Scientist: How does a nanobody grip a surface where acidic side chains, which prefer to stay in water, lie among aromatic and aliphatic ones? That is the problem at this site on Immunity protein 10 from Planctomycetia.

The target sequence is MRISFRATQSFSESDDEVVSAGVATGDDWDDAGGGYLIFARNADPSLPLEEWEQDGLHFEYKDQLYGDYGLVAACRLGSDRLSVNLSRPIDELAGVEGFDVALSIDDESYENLREGLLRIFQGTRASLTIE

The starting nanobody is QVQLVETGGGLVQAGGSLRLSCAASGNISNIRYTGWYRQAPGKQRELVAAINNGGSTNYADSVQGRFTISRDNAKNAVYLQMNSLTPEDTAVYFCNAALTWFRILNGKSPYWGQGTQVTVSS

The two are predicted to dock like this:
Amino acid sequence: MRISFRATQSFSESDDEVVSAGVATGDDWDDAGGGYLIFARNADPSLPLEEWEQDGLHFEYKDQLYGDYGLVAACRLGSDRLSVNLSRPIDELAGVEGFDVALSIDDESYENLREGLLRIFQGTRASLTIE
Amino acid sequence: QVQLVETGGGLVQAGGSLRLSCAASGNISNIRYTGWYRQAPGKQRELVAAINNGGSTNYADSVQGRFTISRDNAKNAVYLQMNSLTPEDTAVYFCNAALTWFRILNGKSPYWGQGTQVTVSS
Repeated sequence: MRISFRATQSFSESDDEVVSAGVATGDDWDDAGGGYLIFARNADPSLPLEEWEQDGLHFEYKDQLYGDYGLVAACRLGSDRLSVNLSRPIDELAGVEGFDVALSIDDESYENLREGLLRIFQGTRASLTIE
Repeated sequence: QVQLVETGGGLVQAGGSLRLSCAASGNISNIRYTGWYRQAPGKQRELVAAINNGGSTNYADSVQGRFTISRDNAKNAVYLQMNSLTPEDTAVYFCNAALTWFRILNGKSPYWGQGTQVTVSS
């Protein structure tokens, strides 16, 4: 099973602690009918990782409690879509293999998202493909 | 599980100061940002200030220059020093924490305290 939604927002944020990027259905992203995906990592990739941090790529869908490291096998970013294939099941989301997000965002938001994902995925075991 | 406990609220005269504390306990490994929100009667909750684990800060325009957020890593505590208080600062103040700035900025943190009342009389 794959979860699908339409994002009207994206973000790319960084400071000295965390780099994060993601997509959301808009102001309703945390409501029952909304959705979002967030990718995050330490801003300094040279810092030692704890065992539970794996390759450093944190991924979450809709609830930080469903988030974890090591969940992403592949991410594909096209001009109007973002897809994610999971490397392993999320315990709270039985049967979910990945996500397909339609993007309704402007060019600046798209470029910021693209740049954020490239930085976050660098050096991780997950693949990122820009189409 | 994470618990956040606020202390330091109370009644203060306009022009006065208060210092709020937020102590975090439990499994804090997925907390990289801690912030303060406030909610006045009949108003939406609004971000006041936030700090990351490295000490970088962010402030709402309405409190910039009057409020200072800080942290004590040894105590797993975050503080909000509130100076030059006015009646418009009257609200319940909530500590909150998350892994990402996006969650703090949007008020969608997974961890929240129960809130502490601040009342500024004229």

Colleague: All structures and effects here are computed by comparing predicted interfaces, and none is measured. Numbering is sequential along each chain, with no antibody scheme.

Scientist: The first step is Y33K in the binder's CDR1. The tyrosine hydrogen-bonds to target D15 and rests against D15 and V18. Is the change harmful or helpful?

Colleague: Very harmful, the prediction suggests, and no reliable pose emerges. Lysine's charge probably cannot replace the ring's packing and hydrogen bond.

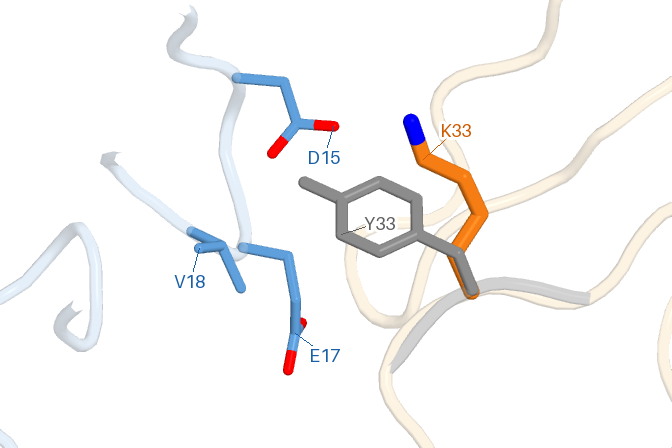
Y33K overlaid on the earlier pose near target D15, E17 and V18, with the old side chain gray, the new orange and the target blue. These views use one predicted model apiece and draw its polar contacts as dashes; the discussion ignores those that don't recur across predictions.

Scientist: In CDR2, N53 only grazes target E17. Will N53S let the binder engage more strongly?

Colleague: No, less strongly in the model, and its placement becomes uncertain. So faint a contact doesn't explain the loss.

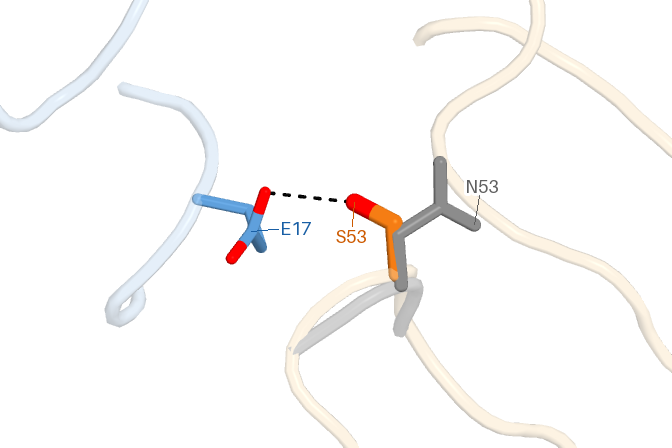
N53S beside target E17.

Scientist: S29 in CDR1 lies against target W52. Is S29D a gain or a loss?

Colleague: A predicted gain, so it enters the baseline. Aspartate touches the same tryptophan, leaving the reason unclear.

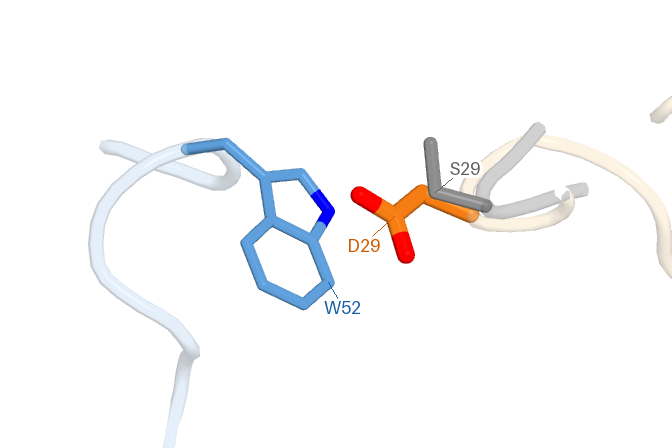
S29D beside target W52.

Scientist: R103 in CDR3 forms a salt bridge with target E60, hydrogen-bonds to Y36 and touches Q64. How's binding affected by R103I?

Colleague: Very positively, by prediction, and the change is kept. Isoleucine nestles against target Y36 and I38. Binder N30 gains a hydrogen bond to target Y69, while binder R32 and K108 lose packing against target E17 and D30, respectively. This patch of strands may reward a compact hydrophobic group more than a salt bridge that competes with water.

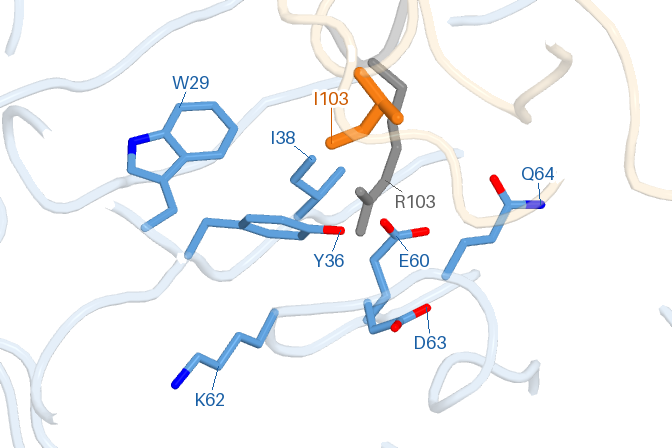
R103I among target Y36, I38, E60 and Q64.

Scientist: Binder D29 still contacts target W52. Should I prioritize D29F?

Colleague: No, expected binding falls. Phenylalanine also meets W52, but pairing aromatic rings apparently offers no advantage here, so aspartate stays.

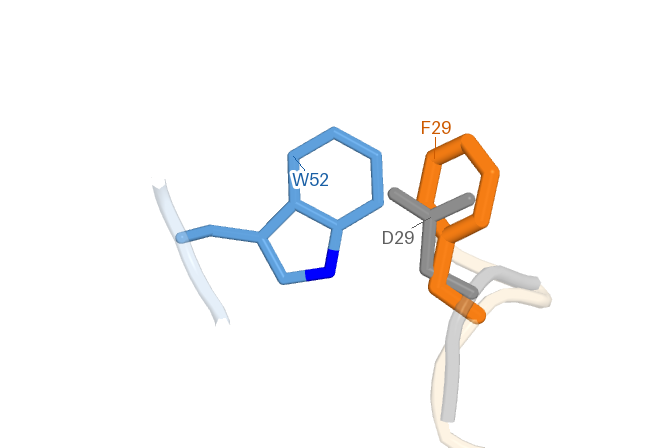
D29F beside target W52.

Scientist: Binder N52 hydrogen-bonds to target D15 and D16 and touches E17. Binder F102 contacts target F11, W29 and I38, with a backbone hydrogen bond to E13, and binder N106 also touches W29. Is combining N52D, F102I and N106L harmful or helpful?

Colleague: Apparently very harmful, with no dependable pose predicted. Aspartate may be repelled by the target's acidic loop, and isoleucine may fit poorly in place of a ring, but the effects can't be separated.

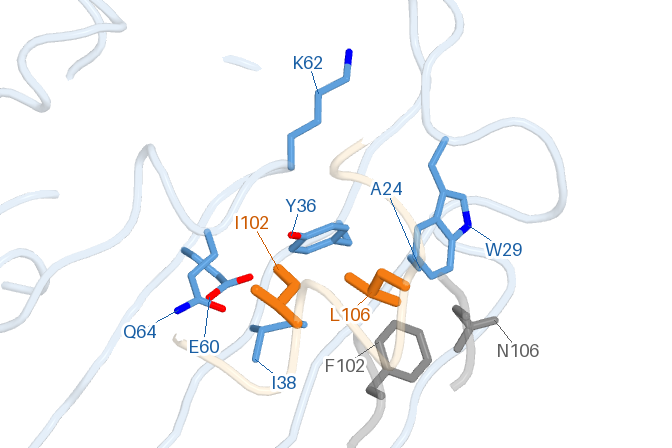
F102I and N106L overlaid on the earlier pose near target W29, Y36 and I38.

Scientist: In CDR3, N96 has no steady target contact, W101 now hydrogen-bonds to target D15, and N106 leans on target W29. Will N96T, W101R and N106H together strengthen engagement?

Colleague: Yes, modelled binding is stronger, and all three join the baseline. T96 still lacks a steady partner, R101 forms a salt bridge with target E13, and H106 keeps the W29 contact. The charge pair is a plausible contributor, though no change is tested alone.

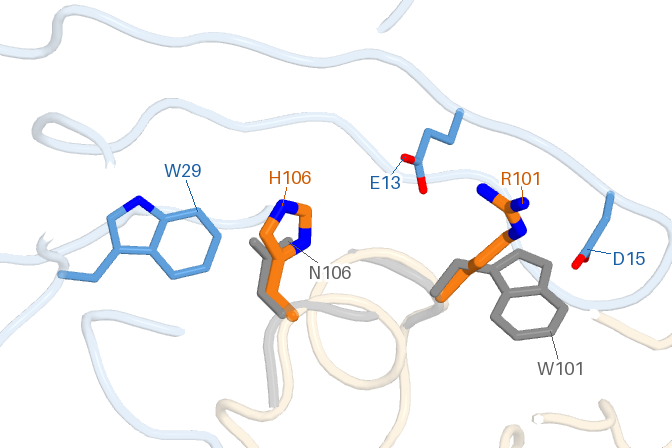
W101R and N106H with target E13, D15 and W29.

Scientist: L105 in CDR3 makes no lasting contact with the target. In your view, is L105R a gain or a loss?

Colleague: Seemingly a large loss in computed binding. R105 forms a salt bridge with target E13, but binder R32 loses its own with target E53. Binder R101 already pairs with E13, so another arginine may crowd it or shift the loop.

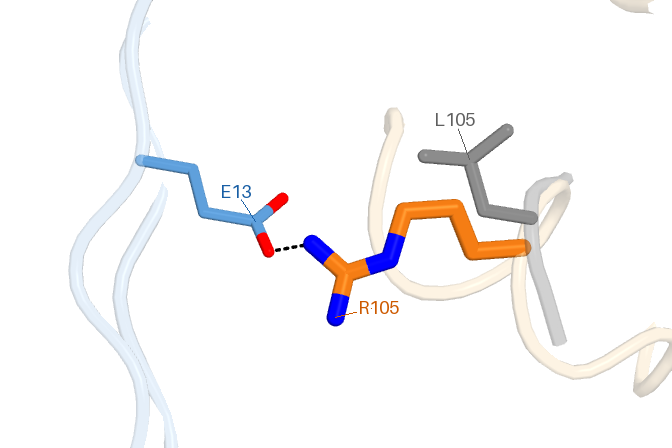
L105R beside target E13.

Scientist: P110 in CDR3 sits against target Q64 and L65. How does P110Y affect binding?

Colleague: Negatively, in the prediction. Tyrosine retains only L65, and binder Y111 loses its contact with that leucine, although binder H106 gains a hydrogen bond to target Q9. The bulkier ring may displace its neighbor.

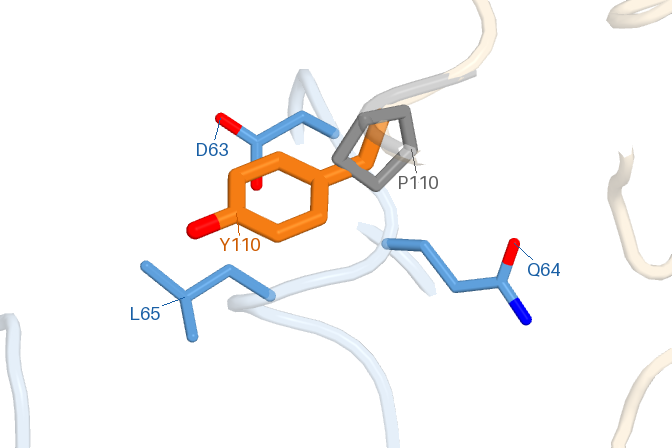
P110Y near target D63, Q64 and L65.

Scientist: Binder N30 hydrogen-bonds to target Y69 and has a backbone bond with Q64. Binder F102 touches target F11 and W29, with a backbone bond to E13, and binder Y111 covers target Q64 and L65. Should I prioritize N30S, F102P and Y111F together?

Colleague: No, predicted binding falls sharply, and the pose is unresolved. Proline removes a backbone NH and constrains the loop, which could matter, but the other changes may share the blame.

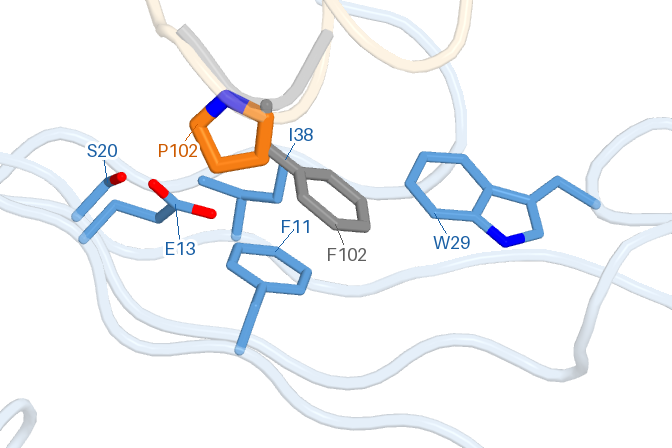
F102P near target F11, E13 and W29.

Scientist: Is F102V alone harmful or helpful, given the phenylalanine's contacts with target F11, W29 and E13?

Colleague: Very harmful, according to the model. Valine reaches only F11, losing both W29 and the backbone bond to E13. A large ring seems necessary to span the two target aromatics.

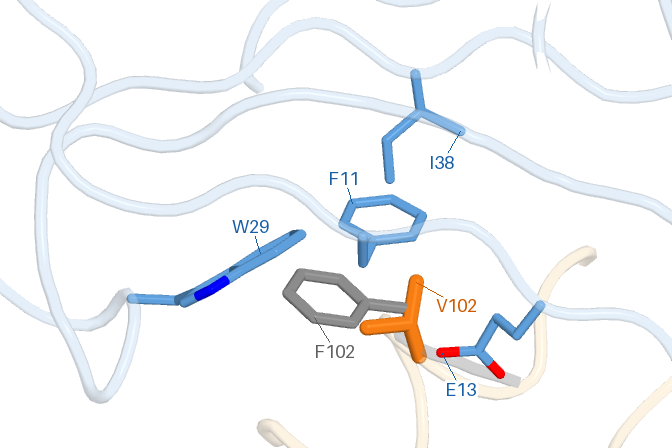
F102V near target F11, E13, W29 and I38.

Scientist: Back at binder Y33, which contacts target D15 and V18, will Y33P give a stronger grip?

Colleague: No, a far weaker one is predicted, without a trustworthy pose. Like lysine, proline lacks the ring and hydroxyl, and it may also distort CDR1.

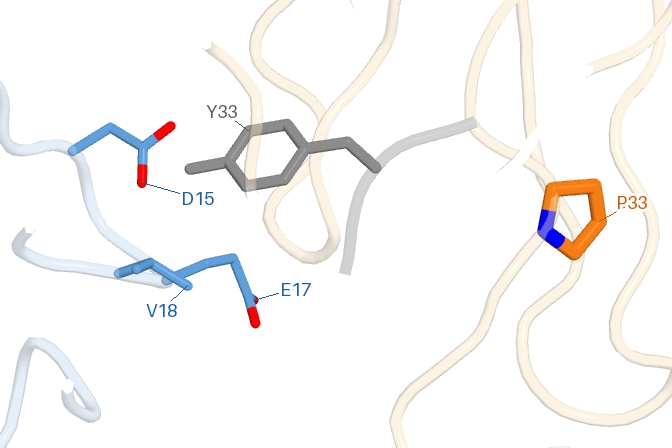
Y33P overlaid on the earlier pose near target D15, E17 and V18.

Scientist: Binder N53 now rests on target E17, binder A98 brushes target Q64, and binder I103 meets target Y36 and I38. Are N53G, A98T and I103V together a gain or a loss?

Colleague: A large computed loss, with no convincing placement. Glycine and valine both trim side chains that touch the target, which may cost packing, but no single cause is isolated.

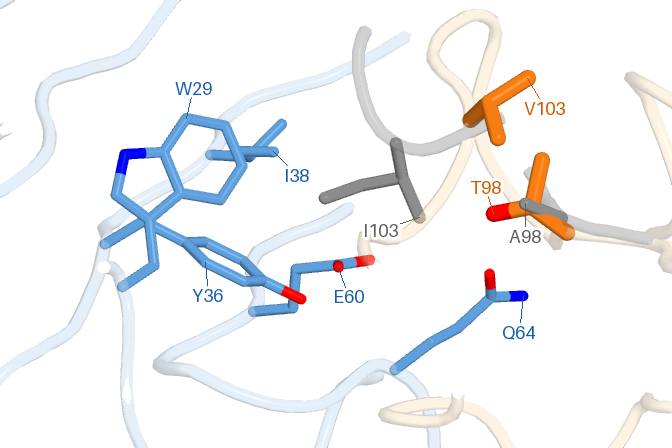
I103V and A98T overlaid on the earlier pose near target Y36, I38 and Q64.

Scientist: Binder L99 touches target H58 and has a backbone hydrogen bond with Q64. Binder Y33 still holds target D15 and V18, and binder F102 holds target F11, W29 and E13. How's binding affected by Y33L, L99Q and F102K?

Colleague: Very negatively, in the model, and no clear pose results. Removing both rings while making a hydrophobic contact polar probably sacrifices too much packing.

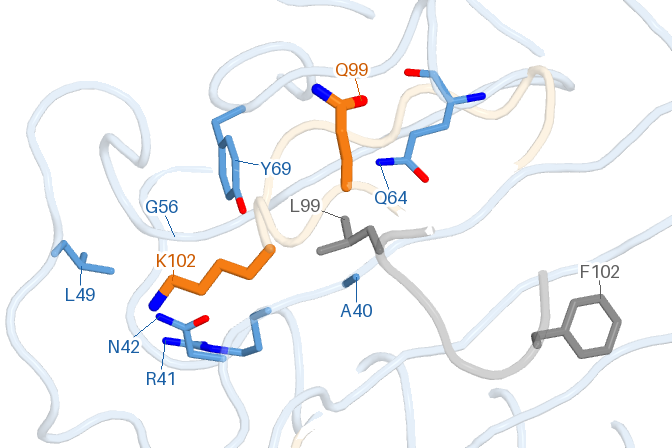
F102K and L99Q overlaid on the earlier pose near target A40, N42, Q64 and Y69.

Scientist: Y111 in CDR3 lies over target Q64 and L65. Should I prioritize Y111W?

Colleague: No particular reason to; expected binding is about the same, so tyrosine stays. Tryptophan covers the same residues, suggesting that either ring serves.

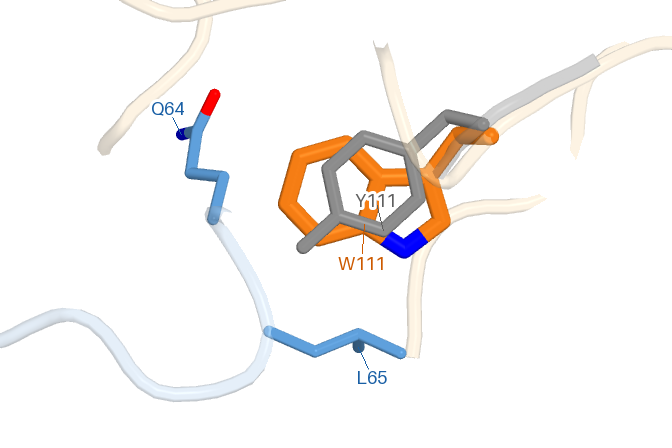
Y111W with target Q64 and L65.

Scientist: And is Y111D, replacing that same tyrosine, harmful or helpful?

Colleague: Very harmful, by prediction. Aspartate leaves target L65 and scarcely reaches Q64. Binder N30 loses its backbone bond with Q64, though binder F102 gains contact with target I38. A short, charged group probably cannot cover this helical patch as a ring does.

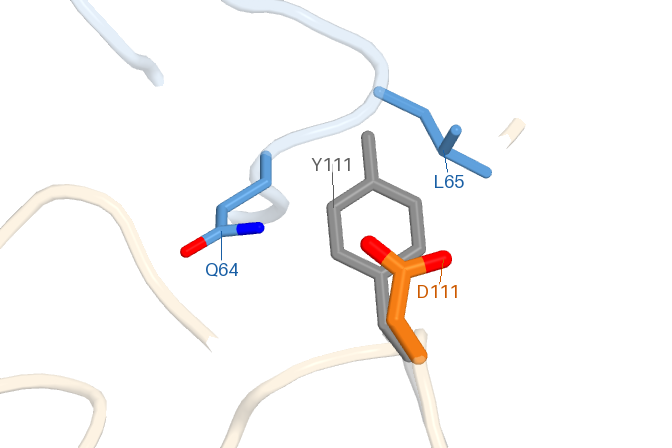
Y111D with target Q64 and L65.

Scientist: Which design comes out best overall?

Colleague: The baseline carrying S29D, N96T, W101R, R103I and N106H. Its interface is modelled with confidence, and its predicted binding is far better than the starting nanobody's.

Its sequence is QVQLVETGGGLVQAGGSLRLSCAASGNIDNIRYTGWYRQAPGKQRELVAAINNGGSTNYADSVQGRFTISRDNAKNAVYLQMNSLTPEDTAVYFCTAALTRFIILHGKSPYWGQGTQVTVSS

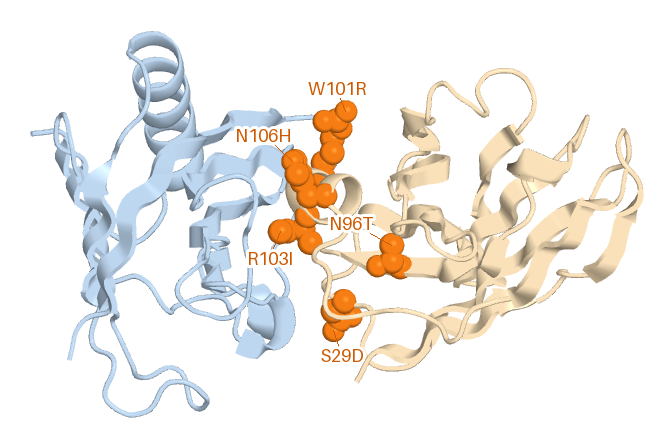
The final complex, with the target pale blue, the binder pale orange and side chains that differ from the start as orange spheres.

Scientist: What does this target want from a binder?

Colleague: The predictions favor hydrophobic packing from CDR3: phenylalanine at 102 across target F11 and W29, isoleucine at 103 against target Y36 and I38, and proline at 110 with tyrosine or tryptophan at 111 over target Q64 and L65. In CDR1, they favor tyrosine at 33 for target D15 and V18, and aspartate over serine or phenylalanine at 29.

Polar contacts complete the modelled interface. Binder N52 and N53 meet the target's acidic loop, binder N30 bonds to target Q64 and Y69, and binder R32 and R101 pair with target E53 and E13, though most of these are not tested individually.

The predictions argue against removing the rings at binder positions 33, 102 and 111, and against adding positive charge simply because the target is acidic, as in Y33K or L105R.